The binder covers a mostly helical, largely hydrophobic surface of its target, a PadR family transcriptional regulator from a Candidatus Bathyarchaeota archaeon. Several helices and a short loop form this patch, with positively charged side chains around it. All structures and binding effects here are computed estimates that only experiments could confirm.

Target sequence: MGDAVWNSISQSFKDGLLELIILRLVNDGPSQTAKKSELTKQLAKKAGIWLSEFQVLVILKRLEKHGMLKRIPNSQIFGITAHGKEEIYDRVSQMERFIGYVKEGSP

Starting binder sequence: SEESEEEYIRMLRRGFGEAFEQIAKKIAEKQKELEKATSKEERERILREIMELIAPLFELVLKILQ

Predicted complex (target, then binder):
Amino acid sequence: MGDAVWNSISQSFKDGLLELIILRLVNDGPSQTAKKSELTKQLAKKAGIWLSEFQVLVILKRLEKHGMLKRIPNSQIFGITAHGKEEIYDRVSQMERFIGYVKEGSP
Amino acid sequence: SEESEEEYIRMLRRGFGEAFEQIAKKIAEKQKELEKATSKEERERILREIMELIAPLFELVLKILQ
Repeated sequence: MGDAVWNSISQSFKDGLLELIILRLVNDGPSQTAKKSELTKQLAKKAGIWLSEFQVLVILKRLEKHGMLKRIPNSQIFGITAHGKEEIYDRVSQMERFIGYVKEGSP
Repeated sequence: SEESEEEYIRMLRRGFGEAFEQIAKKIAEKQKELEKATSKEERERILREIMELIAPLFELVLKILQ
């Protein structure tokens, strides 16, 4: 019972950080695009994160639903939107401020 | 301690998914402790512990983004 809720919270936290990593990988790609299969490989190589292409697609679809990515029609290529670039900056800034707050407030 | 912090960082470097899962479990346990806390001092201590678990994970993610 508690493990299922516990794993759900853990997964939500993990997914948020995965979103940021994926957004950055797309932004760094050619013409600010990335192919799903290439993202899967890059996650493994750069971050030690082993996800199936289906798991990566779920995240990509969620990011598209929220306007941060746009899928090129009839392809598995995703491009980053202006909102996606802003979200990278905003999330990185928030994380940096949080780290600073924790270090400044430590005994 | 310095030794505990070094071990924590080594754990994070072994693999993001494994380290993240372990940290998320500790955060969930602390959240349960927070729900049970009855004093202001106890709640503040637990919140600080949670924040101290989150910060190193954020640092690791920022390194991956570099």

The binder is a 66-residue miniprotein with two helices. Each step makes mutations in the best design so far and is compared with it.

## Step 1: Positions 16 and 58

The binder's Phe16, in the first helix, rests on target Ile49, while Phe58, in the second, sits among target Leu17, Met95, Phe98 and Ile99. What follows from Phe16Val and Phe58Glu?

The variant is predicted to bind far worse, with no reliable placement on the target. Burying a carboxylate among hydrophobic side chains is the likely cost, although the smaller valine may contribute.

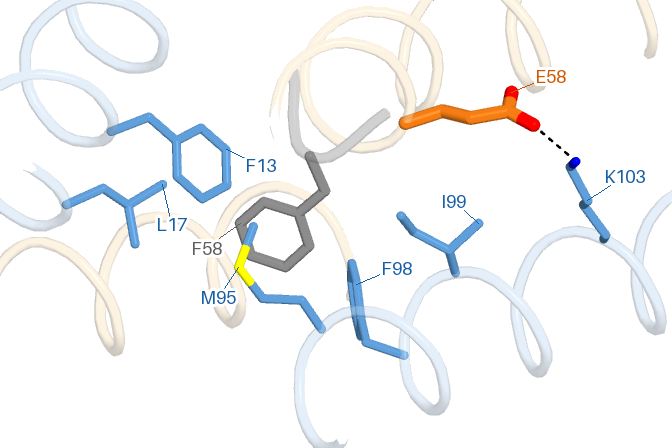
Phe58Glu near target Leu17, Met95, Phe98 and Ile99, with the old side chain gray, the new one orange and target residues blue. Only one of the repeated predictions is pictured each time, with dashes for its possible hydrogen bonds; the text goes by what most predictions agree on, which may be fewer bonds.

## Step 2: Positions 24, 55 and 58

How does the binder take Ala24Asp, Ala55Leu and Phe58Lys? Its Ala24 grazes target Trp6, Ala55 meets target Val102, and Phe58 fills the hydrophobic pocket.

The set is predicted to be very damaging, leaving no trustworthy complex. Lysine probably suits the pocket no better than glutamate, but the other mutations could also matter.

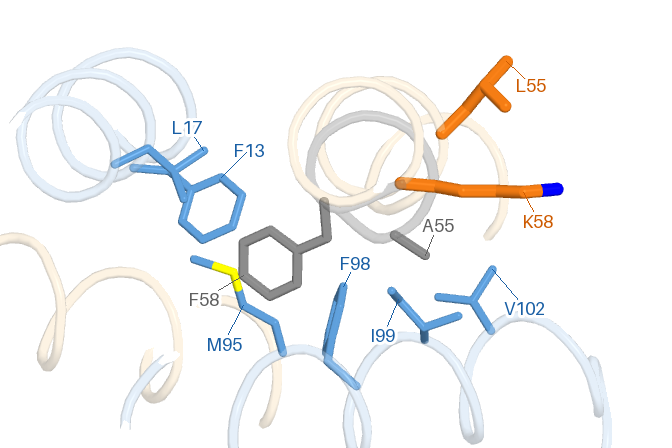
Phe58Lys and Ala55Leu near target Met95, Phe98, Ile99 and Val102.

## Step 3: Positions 21, 29 and 58

Glu21Thr replaces a salt-bridge partner of target Lys14, Glu29Gly alters a residue without stable target contact, and Phe58Met exchanges the pocket's ring for a flexible chain. Where does this variant rank?

It ranks lower, though it still docks. Met58 keeps target Met95, Phe98 and Ile99 and trades Leu17 for Phe13, while binder Val61 reaches target Ile21. Staying hydrophobic probably preserves the fit, but the lost ring, the lost salt bridge and a helix-loosening glycine could each explain the decline.

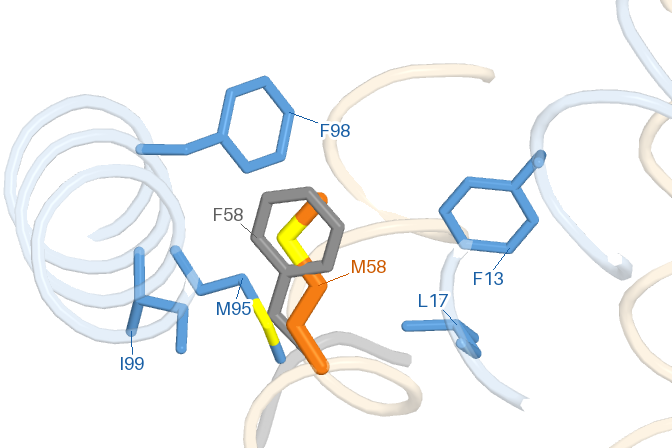
Phe58Met among target Phe13, Leu17, Met95, Phe98 and Ile99.

## Step 4: Positions 59, 62 and 64

Along the binder's second helix, Glu59 touches target Ile99 and pairs with Lys103, Leu62 contacts target Val92 and Met95, and Ile64 meets target Ala47. What do Glu59Gln, Leu62Phe and Ile64Asn do?

Predicted affinity is much lower, and the binding arrangement becomes uncertain. Removing a charge, enlarging a packed side chain and making a hydrophobic contact polar are all plausible causes.

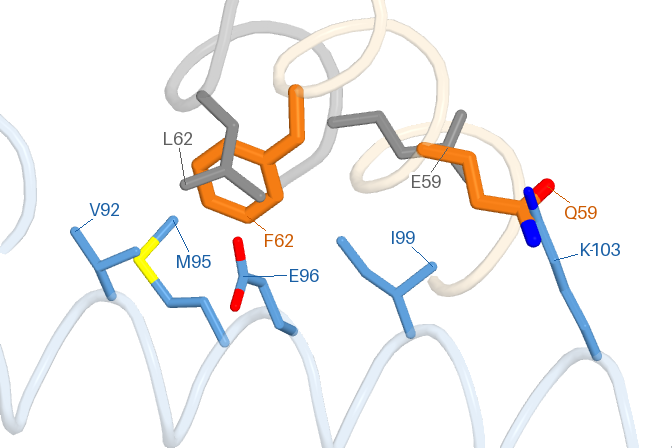
Leu62Phe and Glu59Gln, overlaid on the earlier pose, near target Val92, Met95, Ile99 and Lys103.

## Step 5: Positions 21, 55 and 59

Suppose we make Glu21Pro, Ala55Phe and Glu59Met, changing the partners of target Lys14, Val102 and Lys103, respectively. How does binding respond?

These mutations are predicted to impair it severely, and no dependable pose emerges. Neither salt bridge can form, proline disrupts helical hydrogen bonding, and phenylalanine may not fit where alanine did. Their shares cannot be separated.

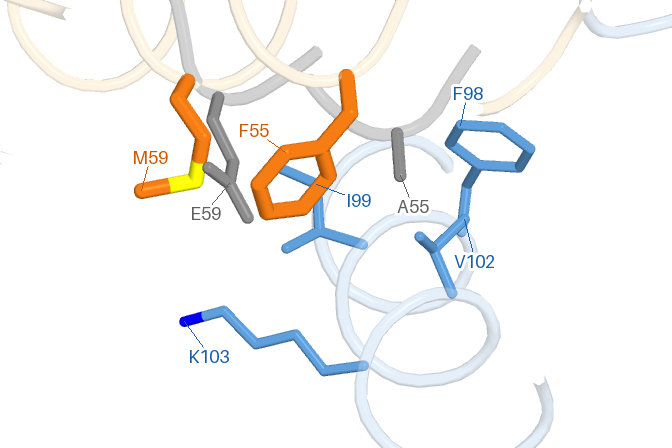
Ala55Phe and Glu59Met near target Phe98, Ile99, Val102 and Lys103.

## Step 6: Positions 32 and 58

The binder's Lys32 has no lasting target contact, whereas Phe58 occupies the pocket. What happens with Lys32Thr and Phe58Lys?

The design ranks far lower, again without a credible pose. Since the accompanying mutation lies outside the contacts, this is the clearest suggestion that position 58 cannot accommodate a charge.

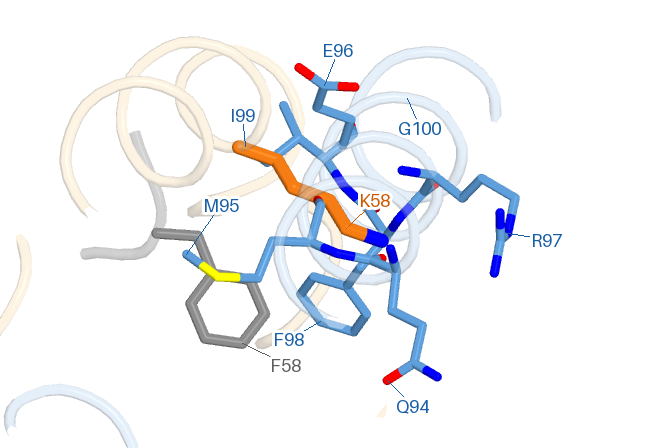
Phe58Lys, overlaid on the earlier pose, beside target Met95, Phe98 and Ile99.

## Step 7: Positions 20 and 25

What about Phe20Leu and Lys25Leu in the first helix? The binder's Phe20 lies against target Lys14 and Leu17, while Lys25 has no steady partner.

The pair is predicted to be tolerated, with about the same rank, and is not kept. Leu20 retains target Lys14 but loses Leu17, and Leu25 stays uninvolved. A smaller hydrophobic side chain apparently suffices at position 20.

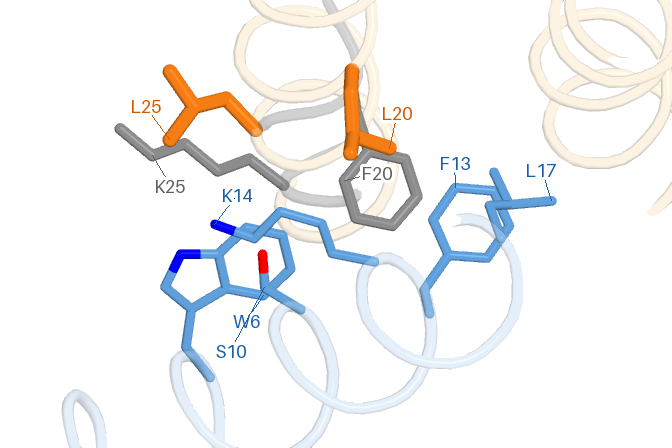
Phe20Leu and Lys25Leu near target Phe13, Lys14 and Leu17.

## Step 8: Positions 25 and 54

Lys25Arg changes that same uninvolved position, and Ile54Arg replaces a side chain lying against target Phe13 and Phe98. How do the arginines fare?

Binding is predicted to be far worse, with no convincing complex. Lys25Arg is conservative, so suspicion falls on Arg54, which would bring a long, charged side chain into a hydrophobic contact.

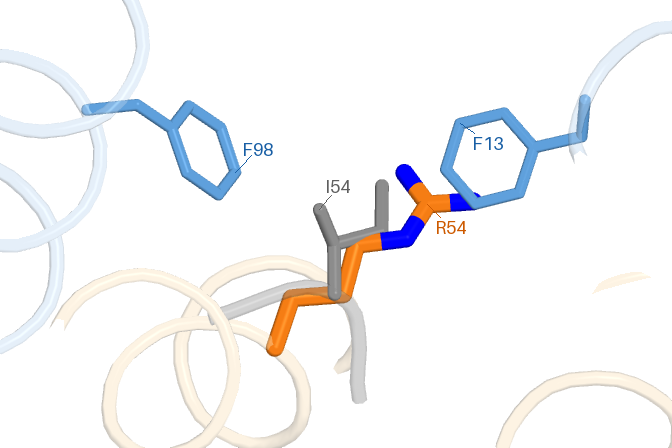
Ile54Arg, overlaid on the earlier pose, beside target Phe13 and Phe98.

## Step 9: Positions 15 and 24

In the first helix, Gly15 makes no regular target contact and Ala24 only brushes target Trp6. What comes of Gly15Ser and Ala24Leu?

The variant is predicted to bind better and becomes the best design so far, so both mutations carry forward. Leu24 lies along target Lys14, Ser15 skims target Ala47, and binder Val61 gains target Ile21. Leucine may fill spare room beside the lysine's hydrocarbon stem, while serine may steady the helix.

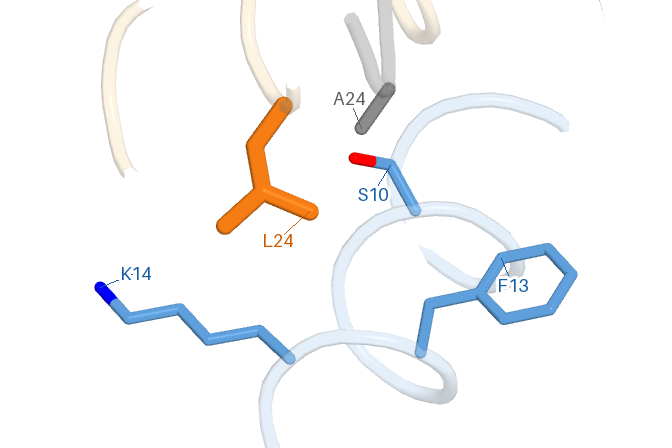
Ala24Leu near target Ser10, Phe13 and Lys14.

## Step 10: Positions 13, 31 and 52

The binder's Arg13 lightly touches target Gly48, Gln31 now leans on target Trp6, and Glu52 grazes target Val102 and Ser106. What do we get from Arg13Leu, Gln31Asn and Glu52Ser?

Predicted affinity is lower. Leu13 finds target Lys46, but Asn31 scarcely reaches Trp6 and Ser52 loses touch. The shorter side chains may give up more than the leucine adds.

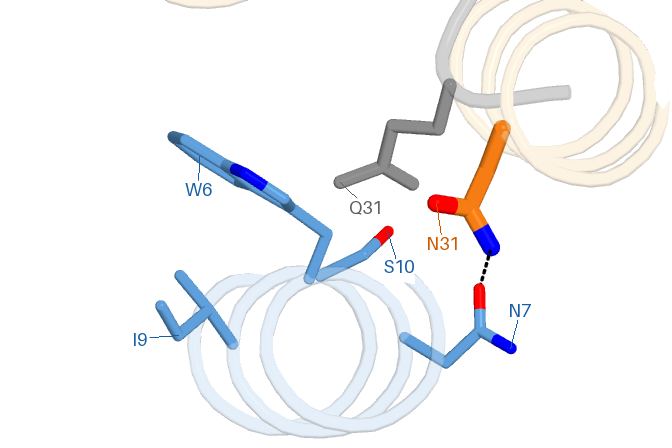
Gln31Asn near target Trp6, Asn7, Ile9 and Ser10.

## Step 11: Positions 13 and 61

Arg13Gly removes the side chain beside target Gly48, and Val61Leu enlarges one touching target Leu17, Ile21 and Met95. Which way does the prediction move?

The pair is predicted to be advantageous and is kept. Gly13 forms a backbone-to-backbone hydrogen bond with target Gly48, perhaps because glycine lets the helix approach the loop. Leu61 holds target Ile21 and Met95, and binder Phe20 gains target Ile49. Either mutation could be responsible, and the gain comes despite binder Glu21 losing its salt bridge and both Leu57 and Leu61 lacking contact with target Leu17.

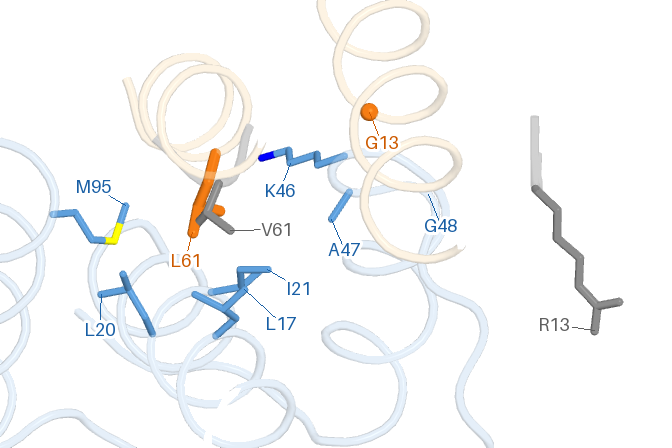
Val61Leu and Arg13Gly near target Leu17, Ile21, Gly48 and Met95.

## Step 12: Positions 28 and 41

Neither Ala28, in the binder's first helix, nor Glu41, in its second, now has a stable target contact. What is the effect of Ala28Gly and Glu41Arg?

Predicted binding is essentially unchanged, and neither is kept. Gly28 makes a backbone hydrogen bond to target Trp6, while Arg41 finds no partner. Glycine's cost to the helix may offset the new bond.

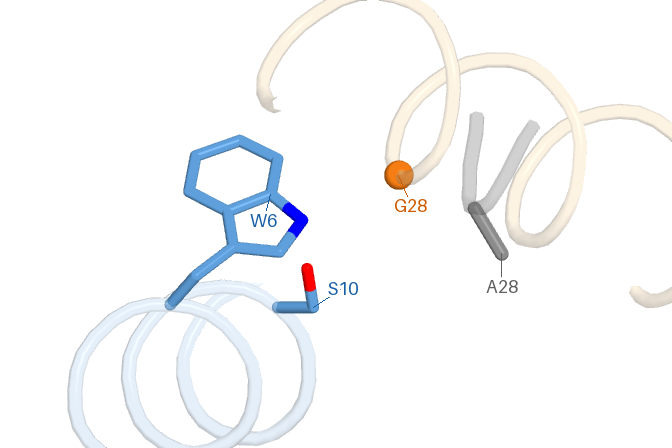
Ala28Gly near target Trp6 and Ser10.

## Step 13: Positions 31 and 66

The binder's Gln31 now both rests on target Trp6 and hydrogen-bonds to Ser10, and its terminal Gln66 brushes target Arg24. How do Gln31Val and Gln66Ser compare?

They rank far lower. Val31 keeps Trp6 but cannot make the side-chain hydrogen bond, and Ser66 loses contact. Binder Phe16 and Phe20 lose target Ile21 and Leu18, respectively, although binder Arg48 gains a hydrogen bond to the target's Val102 backbone. Short, branched valine may fit poorly and shift the first helix.

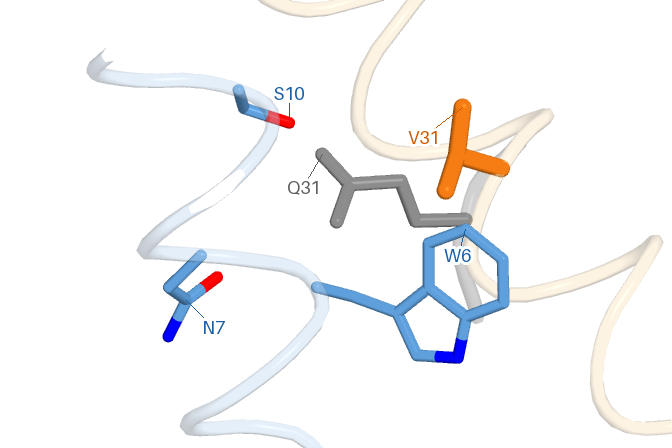
Gln31Val near target Trp6, Asn7 and Ser10.

## Step 14: Positions 16 and 31

Consider Phe16Arg, at a ring contacting target Ile21, Ala47 and Ile49, with Gln31Glu, beside target Trp6 and Ser10. What do these charges bring?

They are predicted to impair binding. Arg16 only skims target Lys46 and Ala47, and Glu31 only skims target Ser8, Ile9 and Ser10. Binder Ile9 and Leu57 gain target Lys45 and Leu17, respectively, while Phe20 loses target Leu18. Both mutated sites probably prefer neutral side chains that pack closely.

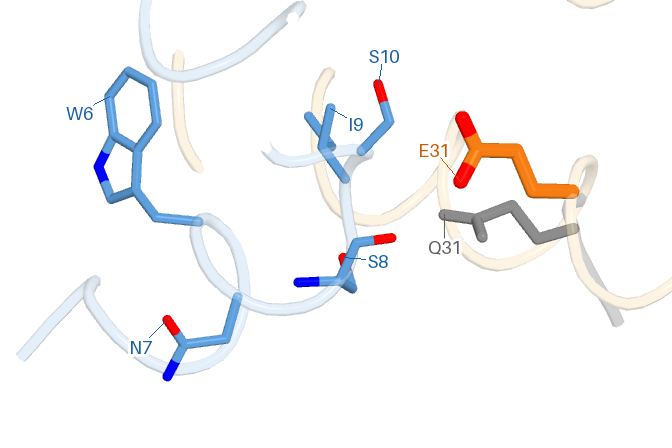
Gln31Glu near target Trp6, Ser8, Ile9 and Ser10.

## Step 15: Positions 12, 18 and 64

The binder's Leu12 and Glu18 lack steady target contacts, and Ile64 sits against target Ala47. Where do Leu12Arg, Glu18Ala and Ile64Leu lead?

The set is predicted to improve binding, and all three carry forward. Leu64 keeps Ala47, while Arg12 and Ala18 remain unengaged. Elsewhere, binder Ile9 gains target Lys45, Leu34 gains target Trp6, and Leu57 regains target Leu17. The mutated residues' own contacts do not explain this; better-settled helices are one possibility.

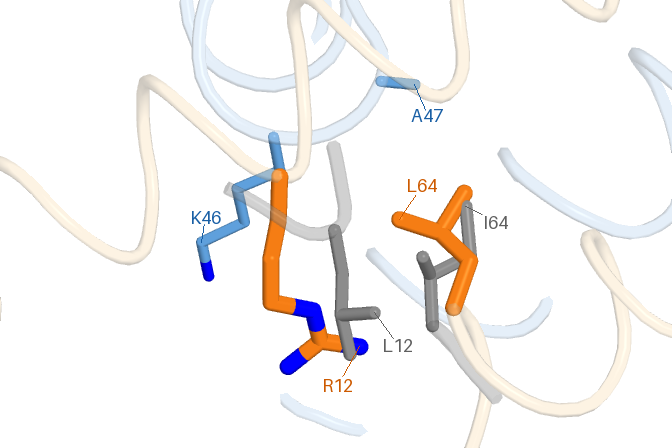
Ile64Leu and Leu12Arg with target Lys46 and Ala47.

## Step 16: Positions 28 and 49

What happens when Ala28Gly is paired with Glu49Asp, in the second helix? Neither old side chain holds on to the target.

The mutations are predicted to be tolerated without benefit and are left behind. Gly28 grazes target Trp6 and Ser10, and Asp49 has no partner. Binder Lys32 gains a salt bridge to target Asp3 while Leu34 loses target Trp6, changes that may cancel.

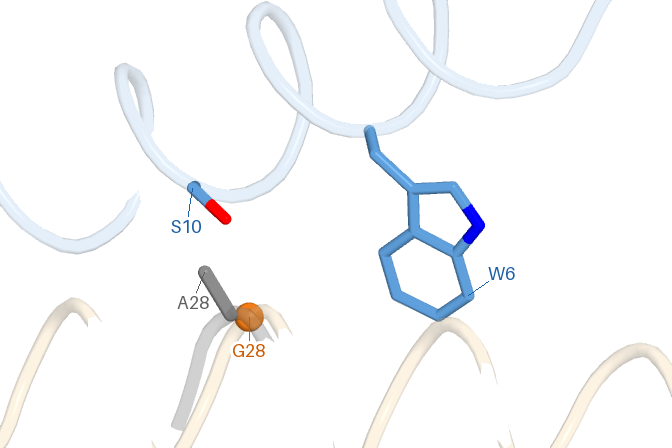
Ala28Gly beside target Trp6 and Ser10.

## What this target wants

The best design overall comes from step 15 and ranks far higher than the start, with a confidently predicted interface. It carries Leu12Arg, Arg13Gly, Gly15Ser, Glu18Ala, Ala24Leu, Val61Leu and Ile64Leu.

Final binder sequence: SEESEEEYIRMRGRSFGAAFEQILKKIAEKQKELEKATSKEERERILREIMELIAPLFELLLKLLQ

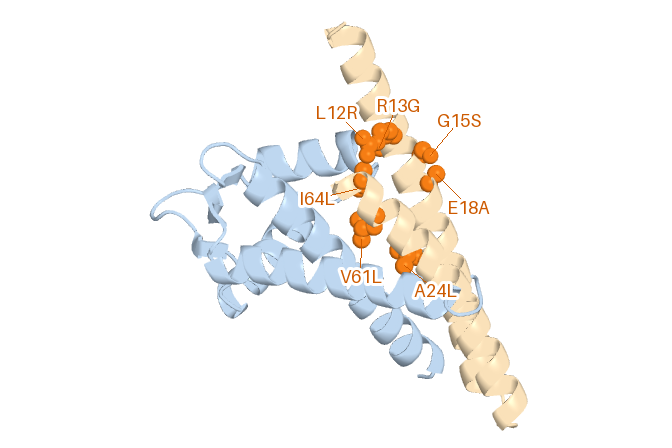
The whole final complex, with the target pale blue, the binder pale orange and side chains that differ from the start as orange spheres.

The predictions favor a hydrophobic face on the binder's second helix, centered on Phe58 against target Phe13, Met95, Phe98 and Ile99. Met51, Ile54, Leu57, Leu61, Leu62, Leu64 and Leu65 extend that face. Small Ala55 meets target Val102, and acidic Glu59 pairs with target Lys103.

On the first helix, they favor hydrophobic side chains at positions 16, 20 and 24, and glutamine at 31 against target Trp6. Binder Gly13 and Gly17 make backbone hydrogen bonds with target Gly48 and Ala47, respectively, suggesting that small residues suit this close approach.

Because mutations always came in groups, single-position preferences remain inferences. The predictions argue most strongly against charge at binder positions 58 and 54, and more tentatively against bulk at 55, losing the acid at 59, replacing Phe16, or shortening or charging Gln31.